Mutating a minibinder against a Chloracidobacterium bilin reductase

The starting design is a helical minibinder of 69 residues that sits against its target mainly through its second helix. The target is 15,16-dihydrobiliverdin:ferredoxin oxidoreductase from Chloracidobacterium. All structures and effects on binding described here come from computer prediction, not from laboratory tests.

Target sequence: MLEAKPKDVVGWTLPMAEARLGDLDWQREARPDEFRRAVFGEGAKRLWVTADGWQLAGGRLSARYARIQTALADVATLMVYPTASPDRLPVFACEWVILGDRAHVLVLDVECVGNAADRLRERARSVLMPLHARYADALPLPDDLPPWFAEIREAWALFTSGDLTRLAVMQQAFEAYLQATVENLYRPELAHAQAGDEHPAVTAYKQHHAAHSPGYALLAPKAGEVWTRAFLWEWHFGPLHPPA

Starting binder: MTEEESIRSRQERAEALMRILVEEYPDLLDDEDVRDELRYLFKFLAAIYPGIDDPEEAREFVDELLAEV

Predicted starting complex, target first:
């Protein structure tokens, strides 16, 4: 019998992120309460949404967290974006999709999205390929990657599925990748990075995710199309304008 | 793969999961709300998942979900 409480498997995501990001001038962004916490449906069909966002490092980075749960599913995503300086600072991205006791999508990447990010990509490779080598055998890449990921992945990306033992390995990789990103890719560059308006390459990256987000399929049947489009485009991947 | 072909392929995977559920566990799905919720979650999973192409893996997945029901 399904109970009316959220499945809780990946709740460690935000606390672990705060442990590594918290001293980067972590400042919560204001948002409408309806996008911070929402509940849709009843009984066995209930869905819970928790979301939040921050500016980091004086506005040189921005972060978005979303957690979507049902009685059977637990989905969490954390994104940290550069703002004005994507040629110096990478995107940190992860997503976990748990259904039952199986992780169907485990994604962890550090992506260099700037138009002139070759130097950043070389630095990221030197930092992250050793970590990738540590974890890749336990987190095997599937033969057939979804197009939305294959188009943007870096060589050190981890993408896999499996049981909760494999999820535990991904949790270790998440902590290691996040720590390495903060200490070796963010901190050394912050003095040279600009705060300010979002660079068009970051906007395009976010538009790609908003347009292809499987979160629409999870949210829209429960929350309706209007709330879902506003959540994904204006808030979670925002600020963006949905297409007409 | 075109967007239209990709959508069709994902829908076919979701239907394969539902076929296993209906054919192999008909008595356990008497609750319409549980059946609707599983169909909804399979459609979501098919939107992002590269696929459960192995029938035995699909059965194990369905078994795991039913153990929580």
């Amino acid at each position: 019998m399904l109970e009316a409480k959220p499945k809780d498997v990946v709740g460690w995501t935000l606390p672990m992120a705060e442990a590594r990001l918290g001293d980067l001038d972590w400042q919560r962004e204001a948002r409408p309460d309806e996008f911070r916490r929402a509940v849709f449906g009843e009984g066995a069909k209930r869905l819970w949404v928790t979301a939040d966002g921050w500016q980091l490092a004086g506005g040189r980075l921005s972060a978005r967290y979303a957690r979507i749960q049902t009685a059977l599913a637990d989905v969490a995503t954390l994104m940290v974006y550069p703002t004005a300086s994507p040629d110096r600072l990478p995107v940190f991205a992860c997503e976990w999709v748990i259904l039952g006791d199986r992780a169907h999508v485990l994604v962890l990447d550090v992506e260099c999205v700037g138009n002139a990010a070759d130097r950043l990509r070389e630095r990221a490779r030197s930092v992250l390929m050793p970590l990738h080598a540590r974890y890749a055998d336990a987190l095997p890449l599937p033969d057939d990657l979804p197009p939305w990921f294959a188009e943007i992945r870096e060589a050190w990306a981890l993408f896999t599925s499996g049981d909760l033992t494999r999820l535990a390995v991904m949790q270790q990789a998440f902590e290691a990748y996040l720590q390495a990103t903060v200490e070796n890719l963010y901190r050394p560059e912050l003095a040279h990075a600009q705060a300010g308006d979002e660079h068009p390459a970051v906007t395009a990256y976010k538009q790609h995710h908003a347009a292809h987000s499987p979160g629409y399929a999870l949210l829209a049947p429960k929350a309706g199309e209007v709330w879902t489009r506003a959540f994904l485009w204006e808030w979670h991947f925002g600020p963006l304008h949905p297409p007409a | 793969m075109t967007e239209e072909e990709s959508i069709r392929s994902r829908q076919e995977r979701a239907e394969a999961l539902m076929r296993i559920l209906v054919e192999e566990y008909p008595d356990l799905l008497d609750d319409e709300d549980v059946r609707d919720e599983l169909r909804y979650l399979f459609k979501f999973l098919a939107a992002i998942y590269p696929g459960i192409d192995d029938p035995e893996e699909a059965r194990e997945f369905v078994d795991e979900l039913l153990a929580e029901v």

The binder's L41, F44, L45 and I48 cover a hydrophobic surface that includes the target's L72, V75, V97, L99, P214 and L218. Beside them, binder Y40 lies against target L218, P221 and K222, while binder D33, D36 and E37 pair with target lysines. Mutations always refer to the binder, and the parent sequence is the best design so far.

Round 1 is E37D, at a glutamate in helix 2 that forms a salt bridge with the target's K222. Provided E37D is present, the binder's predicted hold loosens sharply. No reliable bound arrangement emerges. Aspartate keeps the charge but is one carbon shorter and less favorable in a helix, so reach or helix stability may be the problem.

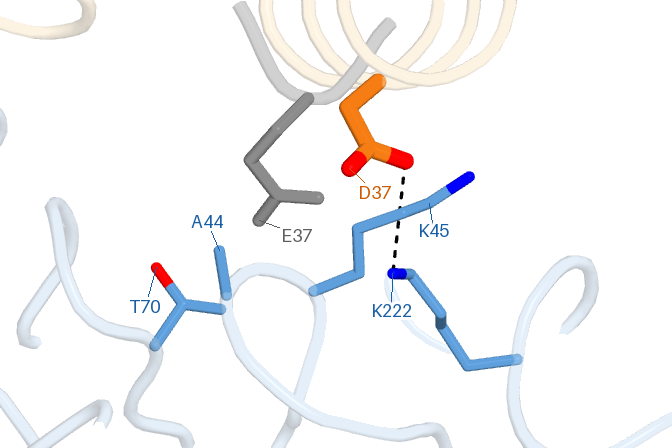
E37D near target K45 and K222, with the old side chain gray, the new one orange and target residues blue. Only one of the repeated predictions is pictured each time, with dashes for its possible hydrogen bonds; the text counts only contacts that most of the models share.

Round 2 is D36P/E37K/I52L. D36 and E37 pair with target K45 and K222 respectively, and the loop residue I52 has no stable contact. The predicted outcome is a large loss of binding. Again the binder cannot be placed with confidence. Proline could disrupt the helix, and lysine could be repelled by K222.

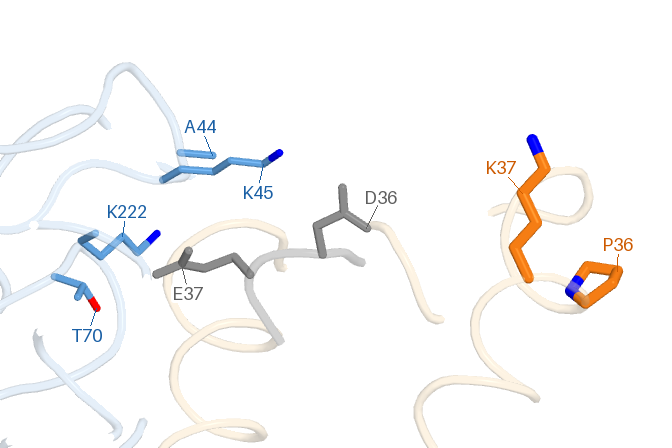
E37K and D36P near target K45 and K222, with the variant laid onto the earlier design's pose.

Round 3 is V34T, at a helix 2 valine that only grazes target L2. Taken alone, this variant may well bind as tightly as the parent sequence in the model. Threonine brushes target M1 and L2, and such a marginal position probably accepts a polar group of similar size. The starting design remains the parent sequence.

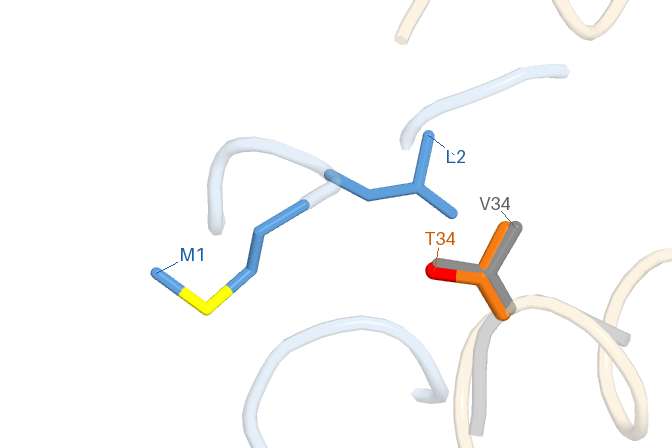
V34T beside target M1 and L2.

Round 4 is D36L/Y40R/P50Y. D36 pairs with target K45, Y40 hydrogen-bonds to the backbone of target L218, and P50 skims target D144 and P146. This binder is predicted to underperform the parent sequence badly. There is no trustworthy complex to inspect, though losing the ring and putting arginine near K222 is one plausible cause.

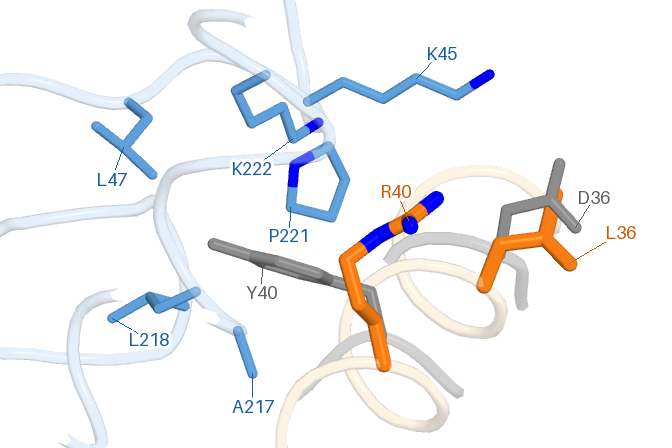
Y40R and D36L with target K45, L218, P221 and K222.

Round 5 is V34L/Y40Q/E64Y. Y40 spans target L218, P221 and K222, while V34 and E64 lightly touch target L2 and R102 respectively. The predicted effect on the binder's hold is to loosen it. L34 now rests on L2 and Y64 hydrogen-bonds to target D101, but Q40 retains only P221. The additions apparently cannot repay the lost tyrosine, and the variant is dropped.

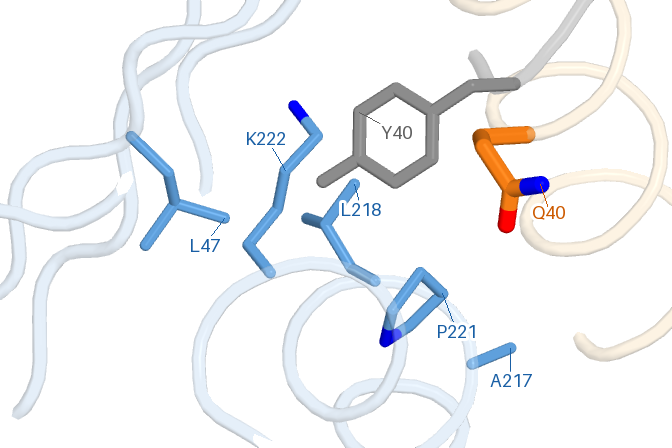
Y40Q facing target L218, P221 and K222.

Round 6 is I20M/E24K/L28D, in helix 1 and the following loop, where none of the old residues has a lasting target contact. With these mutations present, the hold is expected to tighten. K24 forms a salt bridge with target D101, which M20 grazes, and D28 hydrogen-bonds to the backbone of target M1. Recruiting this idle stretch probably helps, although no single mutation can be credited. All three enter the parent sequence.

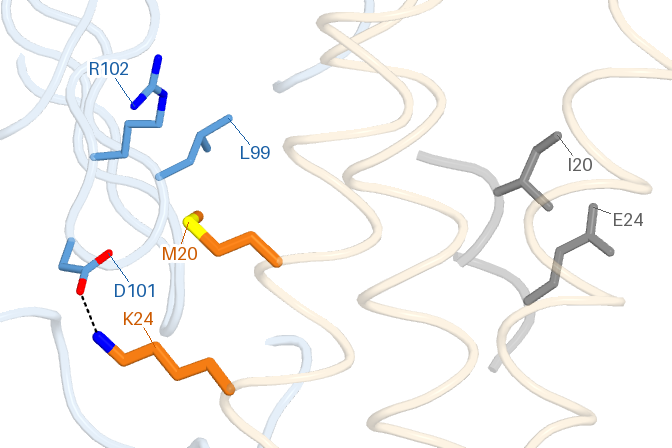
I20M and E24K near target L99, D101 and R102, with the old binder laid onto the new pose.

Round 7 is K24S/Y49F/D53E. K24 pairs with target D101, Y49 touches target P146 and hydrogen-bonds to the backbone of target H104, and D53 has no regular partner. The computed outcome is a gain in binding. S24 hydrogen-bonds to the side chain and backbone of D101, F49 nestles among target V105, P146 and F159, and E53 stays free. Binder R10, R13 and L21 also gain contacts. Shedding the hydroxyl may suit the ring's nonpolar surroundings. This variant becomes the parent sequence.

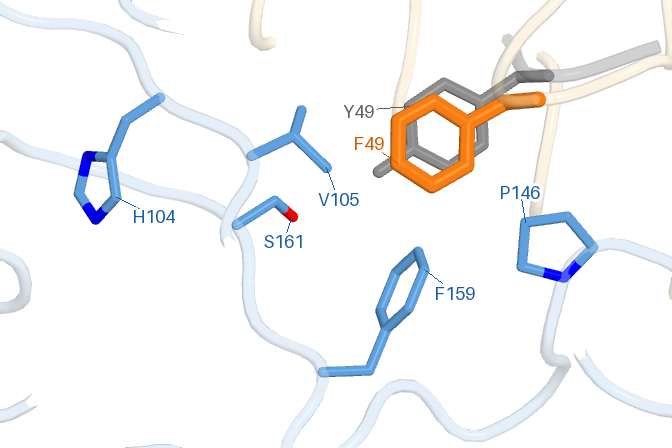
Y49F among target H104, V105, P146 and F159.

Round 8 is Y25L/Y40L/P50F. Y25 lies across target L2, L72 and G100, Y40 has its hydrogen bond to target L218, and P50 touches target P147. This variant may well bind less tightly than the parent sequence, going by the prediction. L25 keeps only L72, and F50 finds no steady partner. L40 touches the same neighbors as tyrosine but cannot make the hydrogen bond, suggesting that hydrophobicity alone is insufficient there.

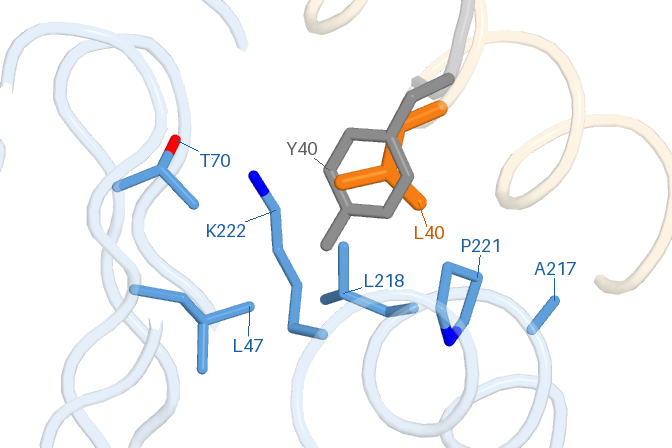
Y40L against target L218, P221 and K222.

Round 9 is S9V/M20I/E23D, all in helix 1. S9 hydrogen-bonds to target D144, M20 now lies over target R102, A103 and G162, and E23 pairs with R102. This binder is predicted to fall far short of the parent sequence. V9 and D23 lose their partners, and I20 keeps only R102. Binder R10 and R13 also slip off target prolines, so the helix seems less well seated overall.

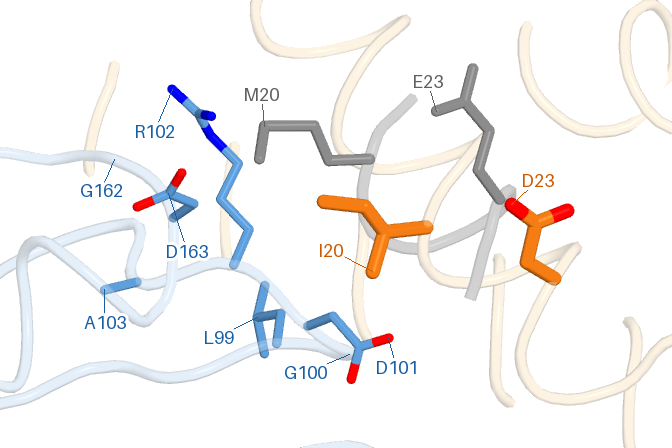
M20I and E23D near target R102, A103 and G162.

Round 10 is L66I, at a helix 3 position with no persistent target contact. The modelled effect is a tighter hold. Isoleucine has no such contact either, so the contacts do not explain the result. L66I is carried forward.

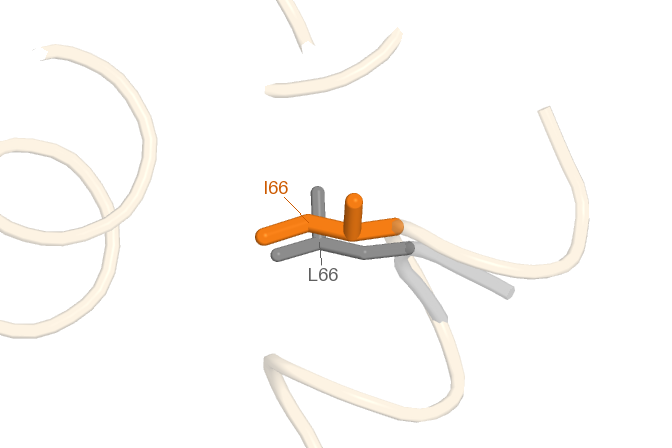
L66I, with no target residue close enough to be drawn.

Round 11 is S6Y/R13Q/D33Q. S6 grazes target D144, R13 forms a salt bridge with it and touches target P142, and D33 pairs with target K45. With these mutations in place, the predicted hold loosens greatly. Y6 leans on D144, Q13 hydrogen-bonds to it, and Q33 bonds to the backbone of target A44. However, both salt bridges disappear and binder R10 loses contacts, which suggests a weaker anchor for helix 1.

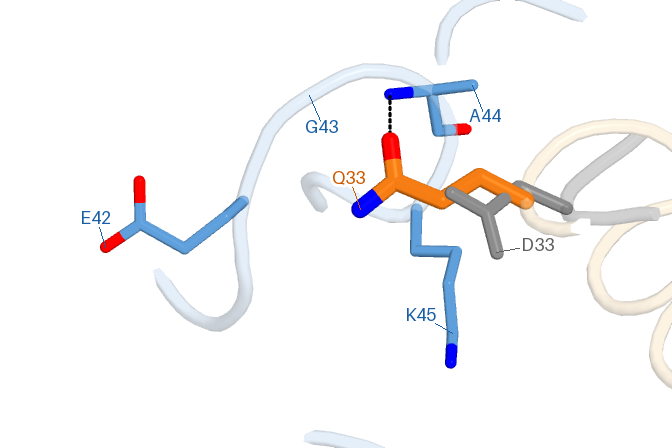
D33Q beside target A44 and K45.

Round 12 is D28L/D33N/L41E. D28 now hydrogen-bonds to the backbone of target L2, D33 pairs with target K45, and L41 sits against target L72 and A73. The predicted outcome is no real change in binding. L28 rests on target M1 and L2, and N33 still touches K45. E41 stays against L72 and hydrogen-bonds to target T70, perhaps offsetting the cost of a charge there. The parent sequence stays.

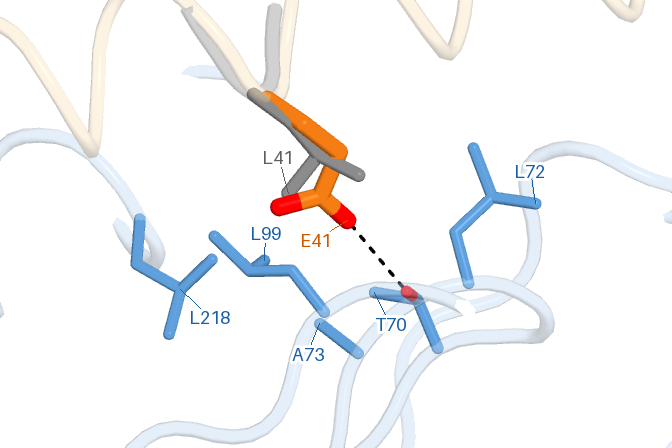
L41E near target T70, L72 and A73.

Round 13 is Y25L/E37Q/Y40L. Y25 covers target L2, L72 and G100, E37 pairs with target K222, and Y40 bonds to target L218. In the model, this variant may well bind far less tightly than the parent sequence. L25 loses its contacts, L40 again lacks the hydrogen bond, and Q37 offers K222 only an uncharged one. The drop exceeds that of round 8, hinting that the charge matters, though the variants differ elsewhere too.

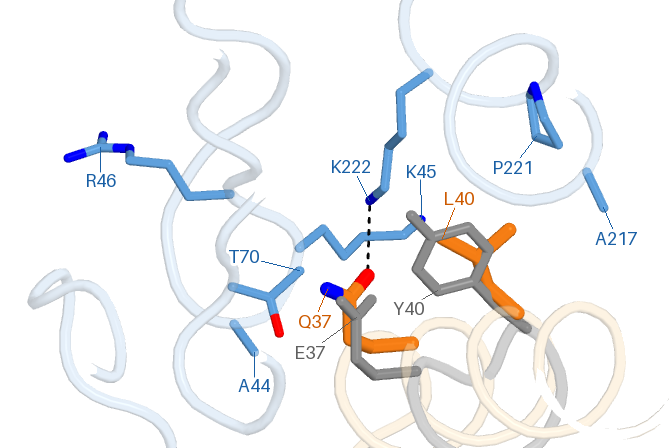
Y40L and E37Q with target K45, P221 and K222.

Round 14 is R13Q/L21D/L41A. R13 engages target P142 and D144, L21 touches target L99, and L41 touches target L72 and A73. This binder is expected to underperform the parent sequence by a wide margin. Q13 only skims its former partners, D21 hydrogen-bonds to target H104, and A41 meets L99. Placing a charge by the hydrophobic surface could be costly, and R13Q is shared with round 11.

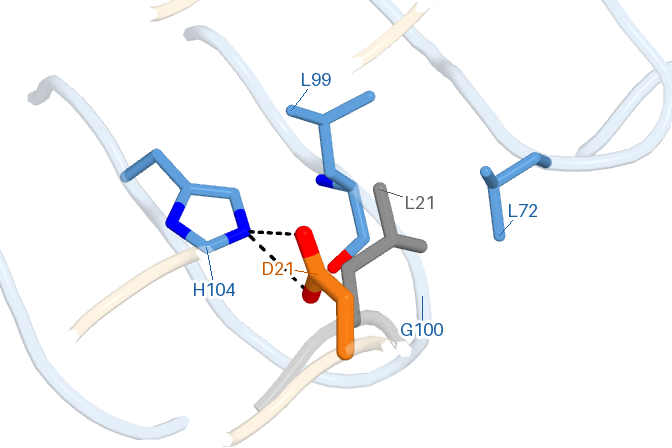
L21D near target L72, L99 and H104.

Round 15 is D33L/D36H/L38M. Both aspartates form salt bridges with target K45, and L38 touches target L72. The predicted hold is neither tighter nor looser. L33 and H36 still lie against K45, and M38 keeps L72. Those salt bridges thus look replaceable, perhaps by contact with the lysine's carbon chain. The variant is not kept.

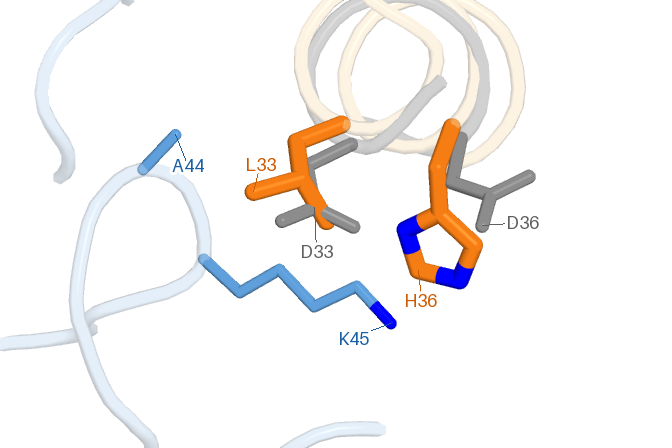
D33L and D36H beside target A44 and K45.

The best design overall is the one from round 10, carrying I20M/E24S/L28D/Y49F/D53E/L66I. It is predicted to bind far better than the start, with a confidently modelled interface.

Final binder: MTEEESIRSRQERAEALMRMLVESYPDDLDDEDVRDELRYLFKFLAAIFPGIEDPEEAREFVDELIAEV

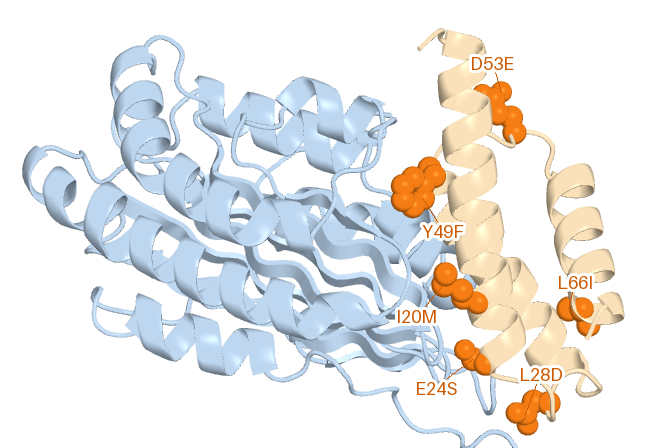
The final complex, with the target pale blue, the binder pale orange and side chains that differ from the start as orange spheres.

For this target, the predictions favor a hydrophobic center of binder F44, L45 and I48 (none of them varied here), extended by F49 toward target V105 and F159. Beside it they favor a full-length glutamate at 37 for target K222, and a tyrosine at 40 that both covers and hydrogen-bonds to target L218. Along helix 1 and its loop, the preferred set is S9 and R13 for target D144, E23 for target R102, S24 for target D101, and nonpolar bulk from M20, L21 and Y25. Most of that evidence comes from combined mutations.

Binder positions 28, 33, 34, 36, 38 and 41 each tolerate some substitution. The predictions argue against shortening E37 and, less directly, against removing its charge, replacing Y40 or R13, putting an acid at 21, or putting proline in helix 2.